# Shaping a minibinder for a Mahella glycosyl transferase

The target was a family 2 glycosyl transferase from Mahella.

Target sequence: MNADDPSLAVLIPAYNEADVIADTIAAAKEIHHVSQIIVIDDGSVDDTGKKAVMAGAKVIRFKHNMGKGAALREGYAYVDQADIVLFLDADTGNTAKQASLLIQPLLEDRADVTIARFVCNETYKMHGGFGIVKGIAHWGIKVLTGQRLESVLSGQRAFKKAVLDKIGIRYNGYGIELGMSADILRAGYRVMEIDVAMVHRYSGRDVKGFIHRFRQFIDILMAILAVSLSRRRRSTWYI

Starting binder: DDDDDDDADDFDEEDIAYMKKMLKVLEKGIPLLERELREEEAEAADDDDDDDDDREYRRFLKALLPVLKAFASILKKMLRR

This is the structural model for those sequences.
């Protein structure tokens, strides 16, 4: 690792984000030290992959949707000689450049992992159905690791590459954030939550949207179950 | 087409495989967590070293188990169709 000229690899899992992916890539190019932008096209049926190529990203395309964890694992295998890895959601658009705030503490060796904390004056999300699952996740992290983490489900994260080499990307679906957070904290790595002003979207409200929301809940619960069972290092559910 | 044939399109083969896999994980994991809670409660009844962290862990397991069981029940109902 060259402390004088560190390099950053950006991993962007994408599924049906043709309308915004080019903006996200353009904004990601503005992040200091970026040397690689890898988009993992997770089986999109629109022009996501084509637009990502045209925007200048390296694109890895799945034939079918395999899920965010599979996409990140595949993209990580293509990271070469990076010092820092950033997970960046495809739908952040222009606001993706705010991710530069996640990089600085790693450069300064104030943390080993940074997690985006969305600054938002809203209590409505805490009272919705997703709020209960979020509450269980917060409580679970505190109980299972001994440390409090507010942004337990945030997908925008930066890592020293050595952390990812050690921990791996062992979870899939929407349980990745919780599961990786538990692994990182249990391994004794330093985590900082950084306030950022990033935008993201949520799916529609048709029956297919409900099924996807249900899968999100189950994925998070599975991660909690796996972390709970491995608390005493007696079982490894993802080996 | 989309409105009238929702049952077949709502649960494609991938969704069914996912639900079957998750149900099997729950069916294995729930008894293991129940055993964990019983062991934790037995240690607390022996009351040699029952600190705040141990009490909070037991409360967490007691809250988590009904949620896991409810989701396992929901998965079973969805797969019976």
């Amino acid at each position: 690792m060259n402390a004088d000229d560190p390099s950053l690899a950006v991993l962007i899992p994408a599924y049906n984000e043709a309308d915004v992916i080019a903006d996200t890539i353009a904004a990601a190019k503005e992040i200091h030290h970026v040397s690689q932008i890898i988009v993992i096209d997770d089986g999109s049926v629109d022009d996501t992959g084509k637009k990502a190529v045209m925007a200048g990203a390296k694109v890895i395309r799945f034939k079918h949707n395999m899920g965010k964890g599979a996409a990140l694992r595949e993209g990580y295998a293509y990271v070469d000689q990076a010092d820092i890895v950033l997970f960046l959601d495809a739908d952040t658009g222009n606001t993706a450049k705010q991710a530069s705030l996640l990089i600085q503490p790693l450069l300064e060796d104030r943390a080993d992992v940074t997690i985006a904390r969305f600054v938002c004056n809203e209590t409505y999300k805490m009272h919705g159905g997703f709020g209960i699952v979020k509450g269980i996740a917060h409580w679970g992290i505190k109980v299972l690791t001994g440390q409090r983490l507010e942004s337990v489900l945030s997908g925008q994260r930066a890592f020293k590459k050595a952390v990812l080499d050690k921990i791996g990307i062992r979870y899939n679906g929407y349980g990745i954030e919780l599961g990786m957070s538990a692994d990182i904290l249990r391994a004794g790595y330093r985590v900082m939550e950084i306030d950022v002003a990033m935008v993201h979207r949520y799916s529609g409200r048709d029956v297919k949207g409900f099924i996807h929301r249900f899968r999100q809940f189950i994925d998070i619960l599975m991660a909690i179950l796996a972390v709970s069972l491995s608390r005493r290092r007696r079982s490894t559910w993802y080996i | 087409d989309d409105d009238d044939d929702d049952d077949a399109d709502d649960f494609d083969e991938e969704d069914i495989a996912y639900m079957k896999k998750m149900l099997k994980v729950l069916e294995k994991g729930i008894p293991l967590l129940e055993r964990e809670l019983r062991e934790e409660e037995a240690e607390a009844a022996d009351d040699d070293d029952d600190d705040d962290d141990d009490r909070e862990y037991r409360r967490f397991l007691k809250a988590l188990l009904p949620v896991l069981k409810a989701f396992a029940s929901i998965l079973k109902k969805m797969l019976r169709r």

Every structure and outcome here came from a computer prediction of the interface, and none was measured in a lab.

## The binder's second helix and N-terminal loop

The first step changed F to Y at position 71 of the binder, where the ring rested against the target's F214, F217, I218 and L221. The short version: much worse predicted binding. The variant could not be placed reliably, perhaps because its hydroxyl was costly to bury in such an oily patch. The starting design remained the current lead.

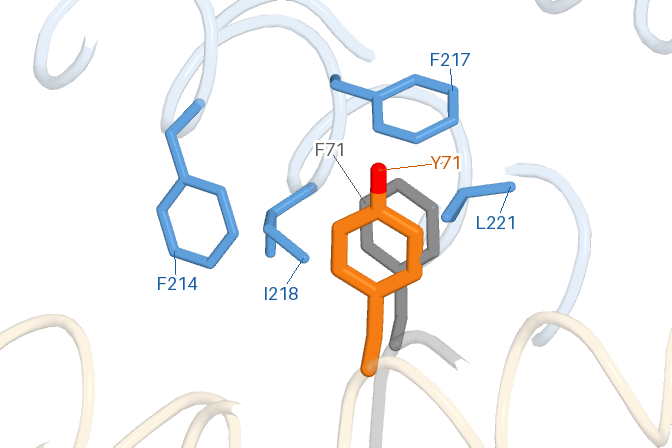
F to Y at position 71, with the old side chain in gray, the new one in orange and the target's F214, F217, I218 and L221 in blue. Here and below, any dashes link polar atoms that lie close in one sampled model; a bond that most other predictions lack is treated as absent in the text.

Next came D to E at position 4, a loop residue with no lasting target contact. With this variant, binding was expected to stay about level with the current lead. The glutamate found no partner either, and was not kept.

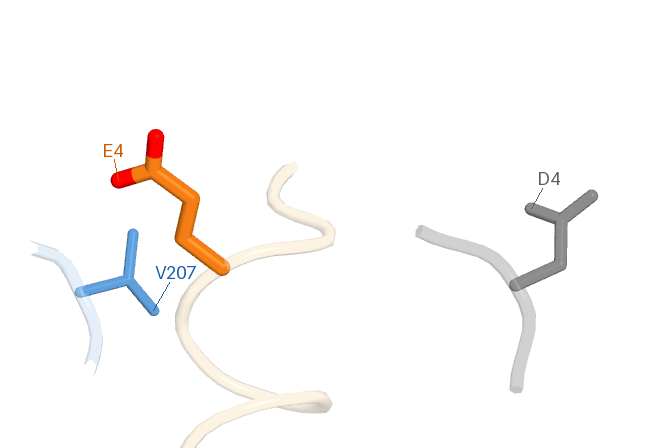
D to E at position 4 near the target's V207, with the old binder laid onto the new pose.

Then there was A to V at position 63, where helix 2 met the target's W139. It helped predicted binding and became the current lead. Valine touched the same tryptophan, and its extra methyl groups probably covered the ring more fully.

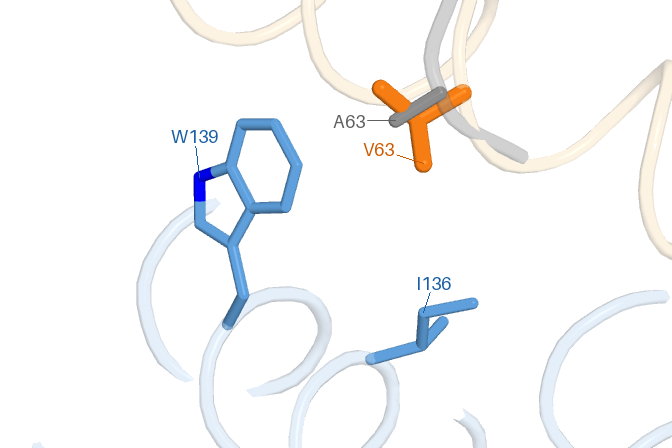
A to V at position 63, beside the target's I136 and W139.

## Polar contacts around the target's R215 and R232

The next step changed Y to D at position 18 in helix 1. The tyrosine lay against the target's R215, I218 and D219, hydrogen bonding to the R215 backbone and to D219. In short, predicted binding was worse, and the edit was dropped. Aspartate formed a salt bridge with R215, but that apparently could not replace a ring offering both packing and hydrogen bonds.

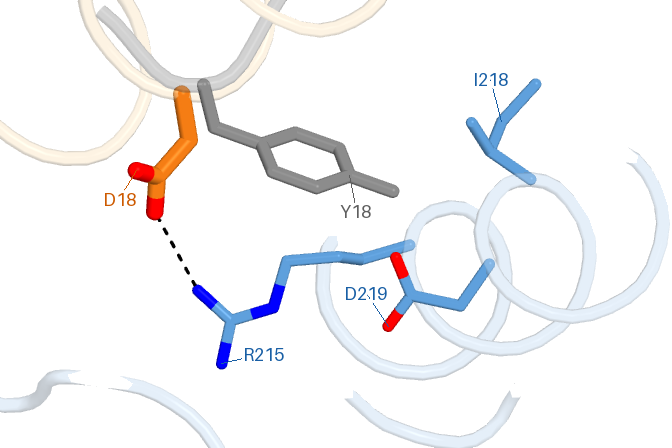
Y to D at position 18, with the target's R215, I218 and D219.

One step combined F to L at position 11, Y to E at position 18 and K to R at position 24. The binder's F11 touched the target's I211, Y18 held the contacts just described, and K24 had no steady partner. Binding was expected to fall far below the current lead. No dependable pose emerged. Losing Y18 was a plausible cause, though the edits could not be separated.

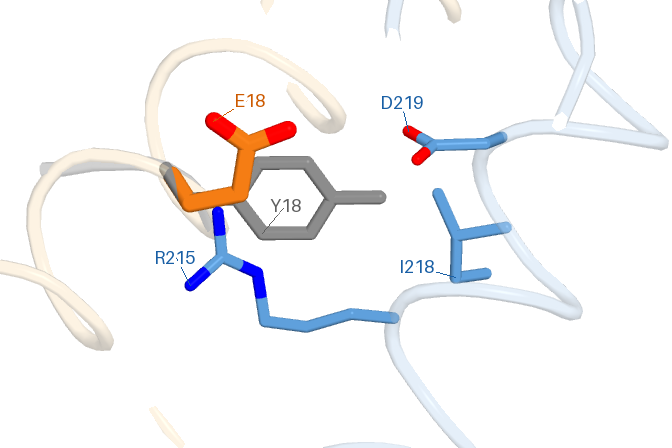
Y to E at position 18 near the target's R215, I218 and D219, with the variant laid onto the earlier design's pose.

Consider E to K at position 36, D to N at position 54 and V to G at position 63. The old residues respectively paired with the target's R232 and R233, grazed R231 and touched W139. The combination hurt predicted binding and was set aside. The binder's N54 hydrogen bonded to R231, but K36 traded its salt bridges for contact with L229, and G63 lost W139. Putting a positive charge near arginines and stripping cover from the tryptophan could both have contributed.

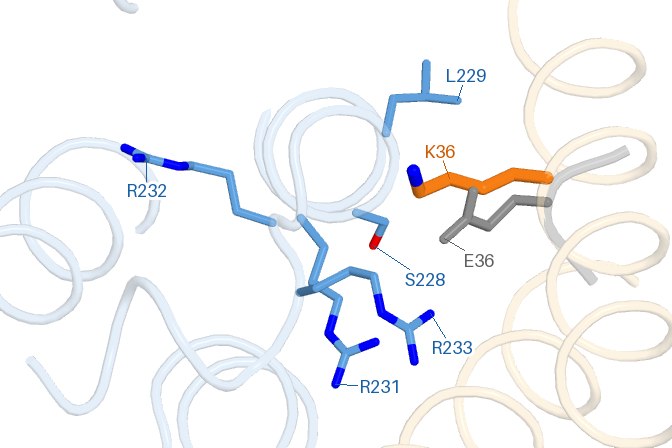
E to K at position 36, with the target's L229, R232 and R233.

Another step made E to Q at position 43, R to K at position 59 and L to M at position 68. The binder's E43 formed a salt bridge with the target's R232, while R59 touched W139 and L68 touched L221. The short version: binding was predicted to be far weaker, so the current lead stood. These mild-looking swaps left no trustworthy pose, and the contacts could not show which mattered.

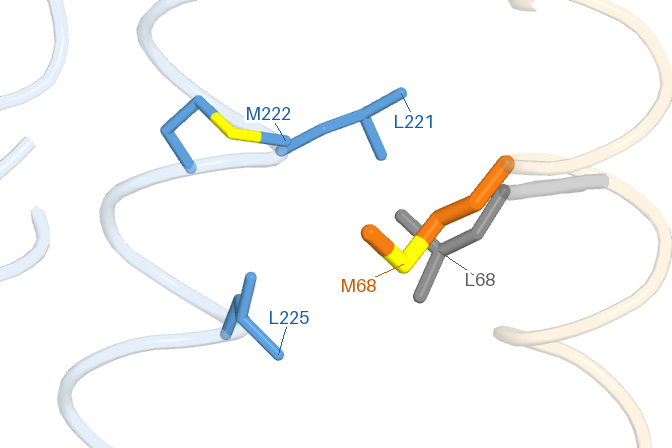
L to M at position 68, near the target's L221, M222 and L225.

## The surface around the target's M222

Next was M to Q at position 22, where helix 1 leaned on the target's I218 and M222. Binding was expected to increase, and this variant became the current lead. Glutamine kept the same neighbors, so the contacts did not explain the gain. A polar tip may have suited a partly exposed spot.

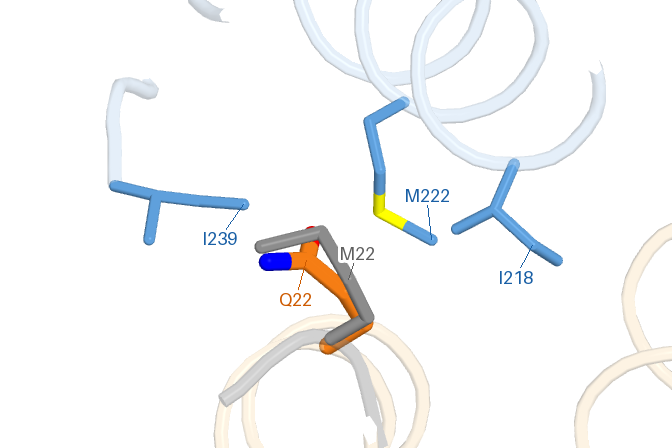
M to Q at position 22, with the target's I218 and M222.

Then came K to R at position 21, V to R at position 25 and R to A at position 59. The binder's K21 brushed the target's I239, V25 met M222 and W237, and R59 lay against W139. Together they helped predicted binding, and all were carried into the current lead.

In the new model, the binder's R21 had no steady contact, R25 retained only M222, and A59 still reached W139. Its E56 also gained a salt bridge with the target's K142. Removing the nearby arginine at position 59 may have freed that glutamate, but no edit could be credited alone.

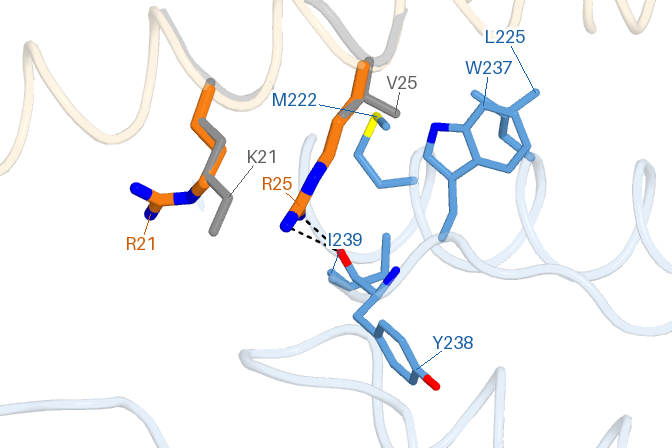
V to R at position 25 and K to R at position 21, with the target's M222, W237 and I239.

## The hydrophobic middle and the loop beside it

The following step changed D to A at position 9, L to Y at position 33 and F to Y at position 60. The binder's D9 had no regular partner, L33 touched the target's L225 and L229, and F60 nestled among W139, G140, V143, L144 and I224. In brief, modelled binding was much worse, and the edits were dropped.

The binder's A9 skimmed the target's I211, Y33 exchanged L229 for S228, and Y60 kept the old neighbors. The salt bridge from its D54 to the target's R231 disappeared. Hydroxyls in largely nonpolar surroundings were a possible cause.

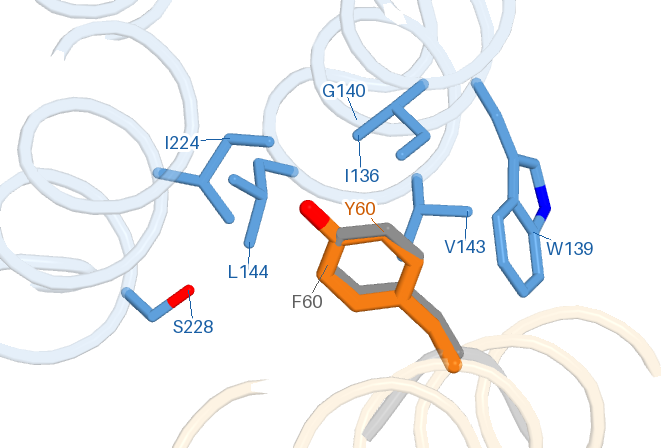
F to Y at position 60, among the target's W139, G140, V143, L144 and I224.

After that came L to F at position 68, which only lightly touched the target's L221 and L225. Binding was expected to decrease relative to the current lead, which stayed in place. The ring made fuller contact with both leucines, yet the binder's D54 lost its salt bridge with the target's R231. The added bulk may have nudged the helix out of its best position.

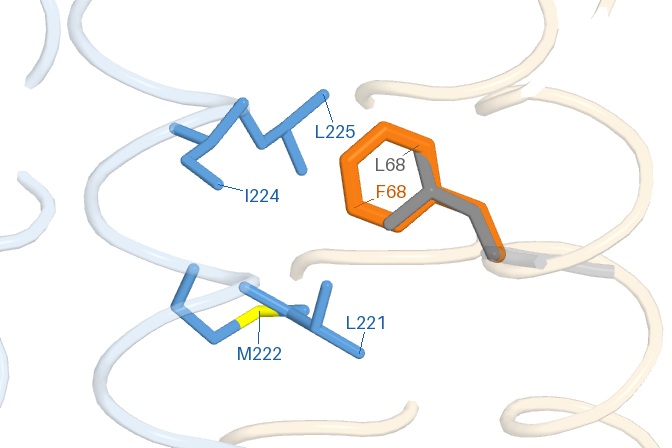
L to F at position 68, with the target's L221 and L225.

Take D to M at position 7, a loop residue without a stable target contact. It left predicted binding essentially unchanged and was not adopted. Methionine also found no steady partner, suggesting that this spot lay outside the interface.

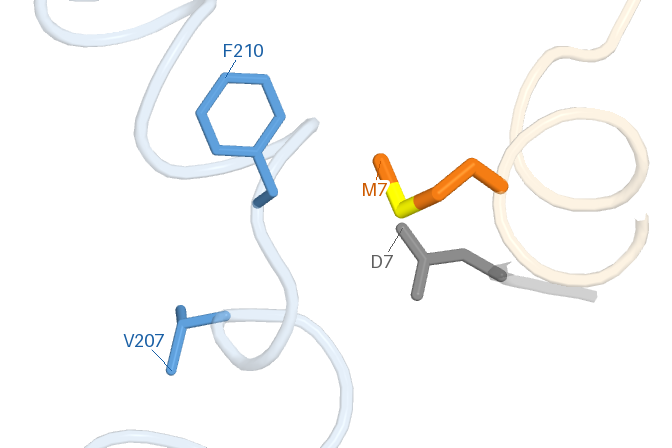
D to M at position 7, near the target's V207 and F210.

## The target's helix from I211 to L229

The next step joined E to L at position 14, R to I at position 25 and L to M at position 68. The binder's E14 grazed the target's N65, R25 touched M222, and L68 brushed L221 and L225. The short version: worse predicted binding, with no change of lead.

The binder's L14 now met the target's I211, F214 and R215, I25 reached M222, W237 and I239, and M68 touched L225. However, the binder's D15 lost its salt bridge to R215, and Y18 lost its hydrogen bond to that residue's backbone. The new oily contacts seemed to come at the expense of useful polar ones.

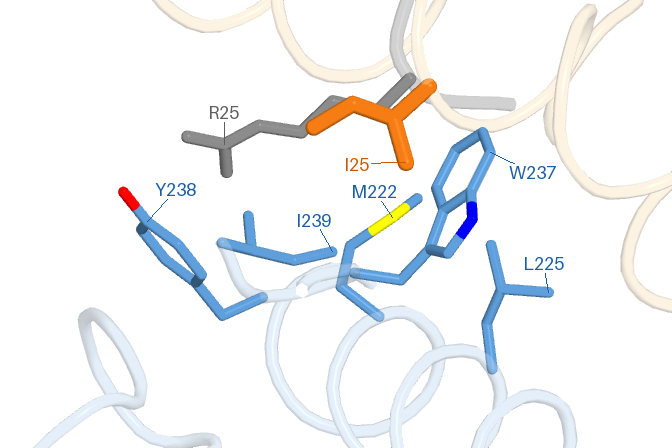
R to I at position 25, with the target's M222, W237 and I239.

Then came D to F at position 9, Y to L at position 18 and F to Y at position 71. The binder's D9 was unengaged, Y18 held the target's R215, I218 and D219, and F71 met F214, I218 and L221. Binding was expected to drop sharply, and the current lead stayed.

The binder's F9 reached the target's V207 and I211, and Y71 hydrogen bonded to the G129 backbone, but L18 lost steady contact. Both removing Y18 and introducing Y71 had fared poorly alone, so either could have contributed.

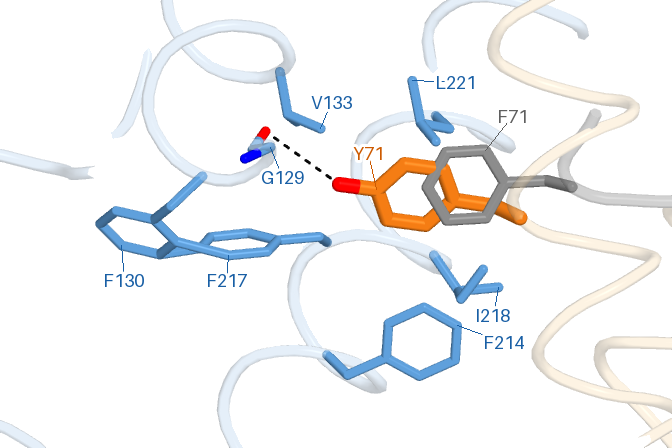
F to Y at position 71, with the target's G129, V133, F214, I218 and L221.

Consider Y to K at position 18, G to F at position 29 and Y to F at position 57. Alongside Y18's usual contacts, the binder's G29 sat just within reach of the target's L225, L229 and W237, and Y57 touched V143, L144 and R231. The set hurt predicted binding badly and was discarded. No convincing pose formed. A ring in glycine's small space may have crowded the interface, compounding the loss of Y18.

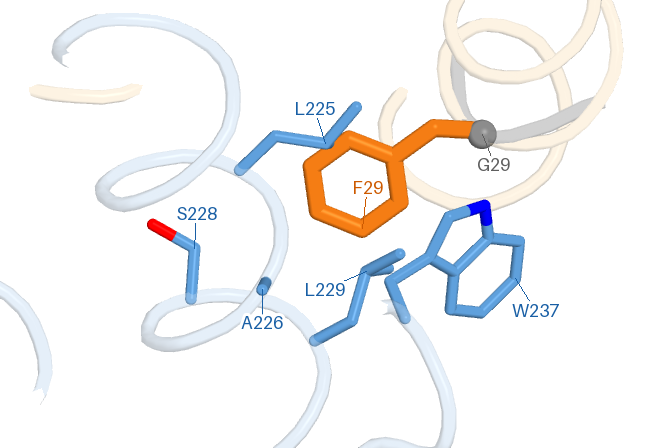
G to F at position 29 near the target's L225, L229 and W237, with the variant laid onto the earlier design's pose.

Another step changed V to A at position 67, which rested on the target's L221. In short, computed binding was worse, and valine stayed. Alanine made no steady contact, probably being too short to reach the leucine.

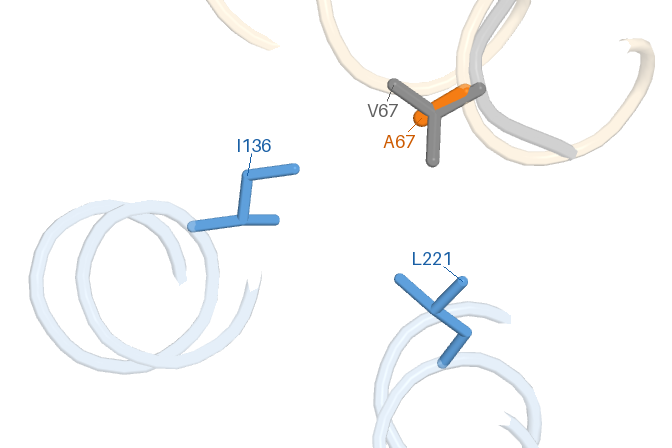
V to A at position 67, with the target's I136 and L221.

## What this target wants from a binder

The best design carried K to R at position 21, M to Q at position 22, V to R at position 25, R to A at position 59 and A to V at position 63. Its interface was modelled confidently, and it was predicted to bind far better than the starting design.

Final binder: DDDDDDDADDFDEEDIAYMKRQLKRLEKGIPLLERELREEEAEAADDDDDDDDDREYRAFLKVLLPVLKAFASILKKMLRR

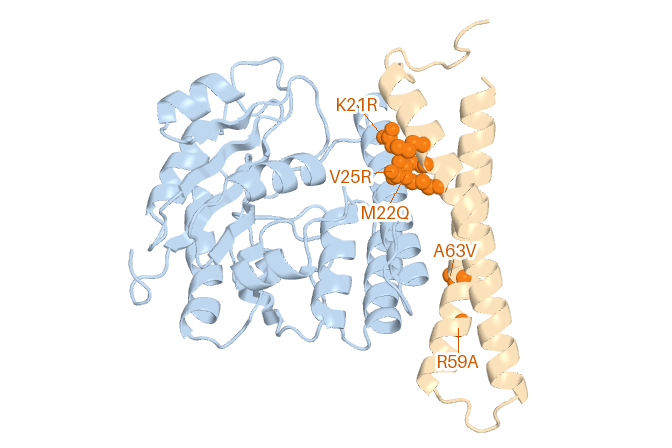
The whole final complex, with the target in pale blue, the binder in pale orange and side chains that differ from the start as orange spheres.

The predictions favored a well-fitted hydrophobic face on the binder: F71 against the target's F214, I218 and L221, V67 against L221, and V63 against W139. The binder's F60 and L33 also carried this face, though they were only changed alongside other edits.

Around it, the predictions favored tyrosine at binder position 18, for packing and hydrogen bonds at the target's R215 and D219, and glutamine over methionine at position 22. The best model also paired the binder's acidic D15, E36, E40, E43, D54 and E56 with the target's R215, R231, R232 and K142.

They argued against replacing the binder's Y18, adding a hydroxyl at position 71, shrinking V67 or putting a ring at position 68, while edits at loop positions 4 and 7 made little difference. Extra contact alone was a poor guide, especially when an existing salt bridge or hydrogen bond vanished with it.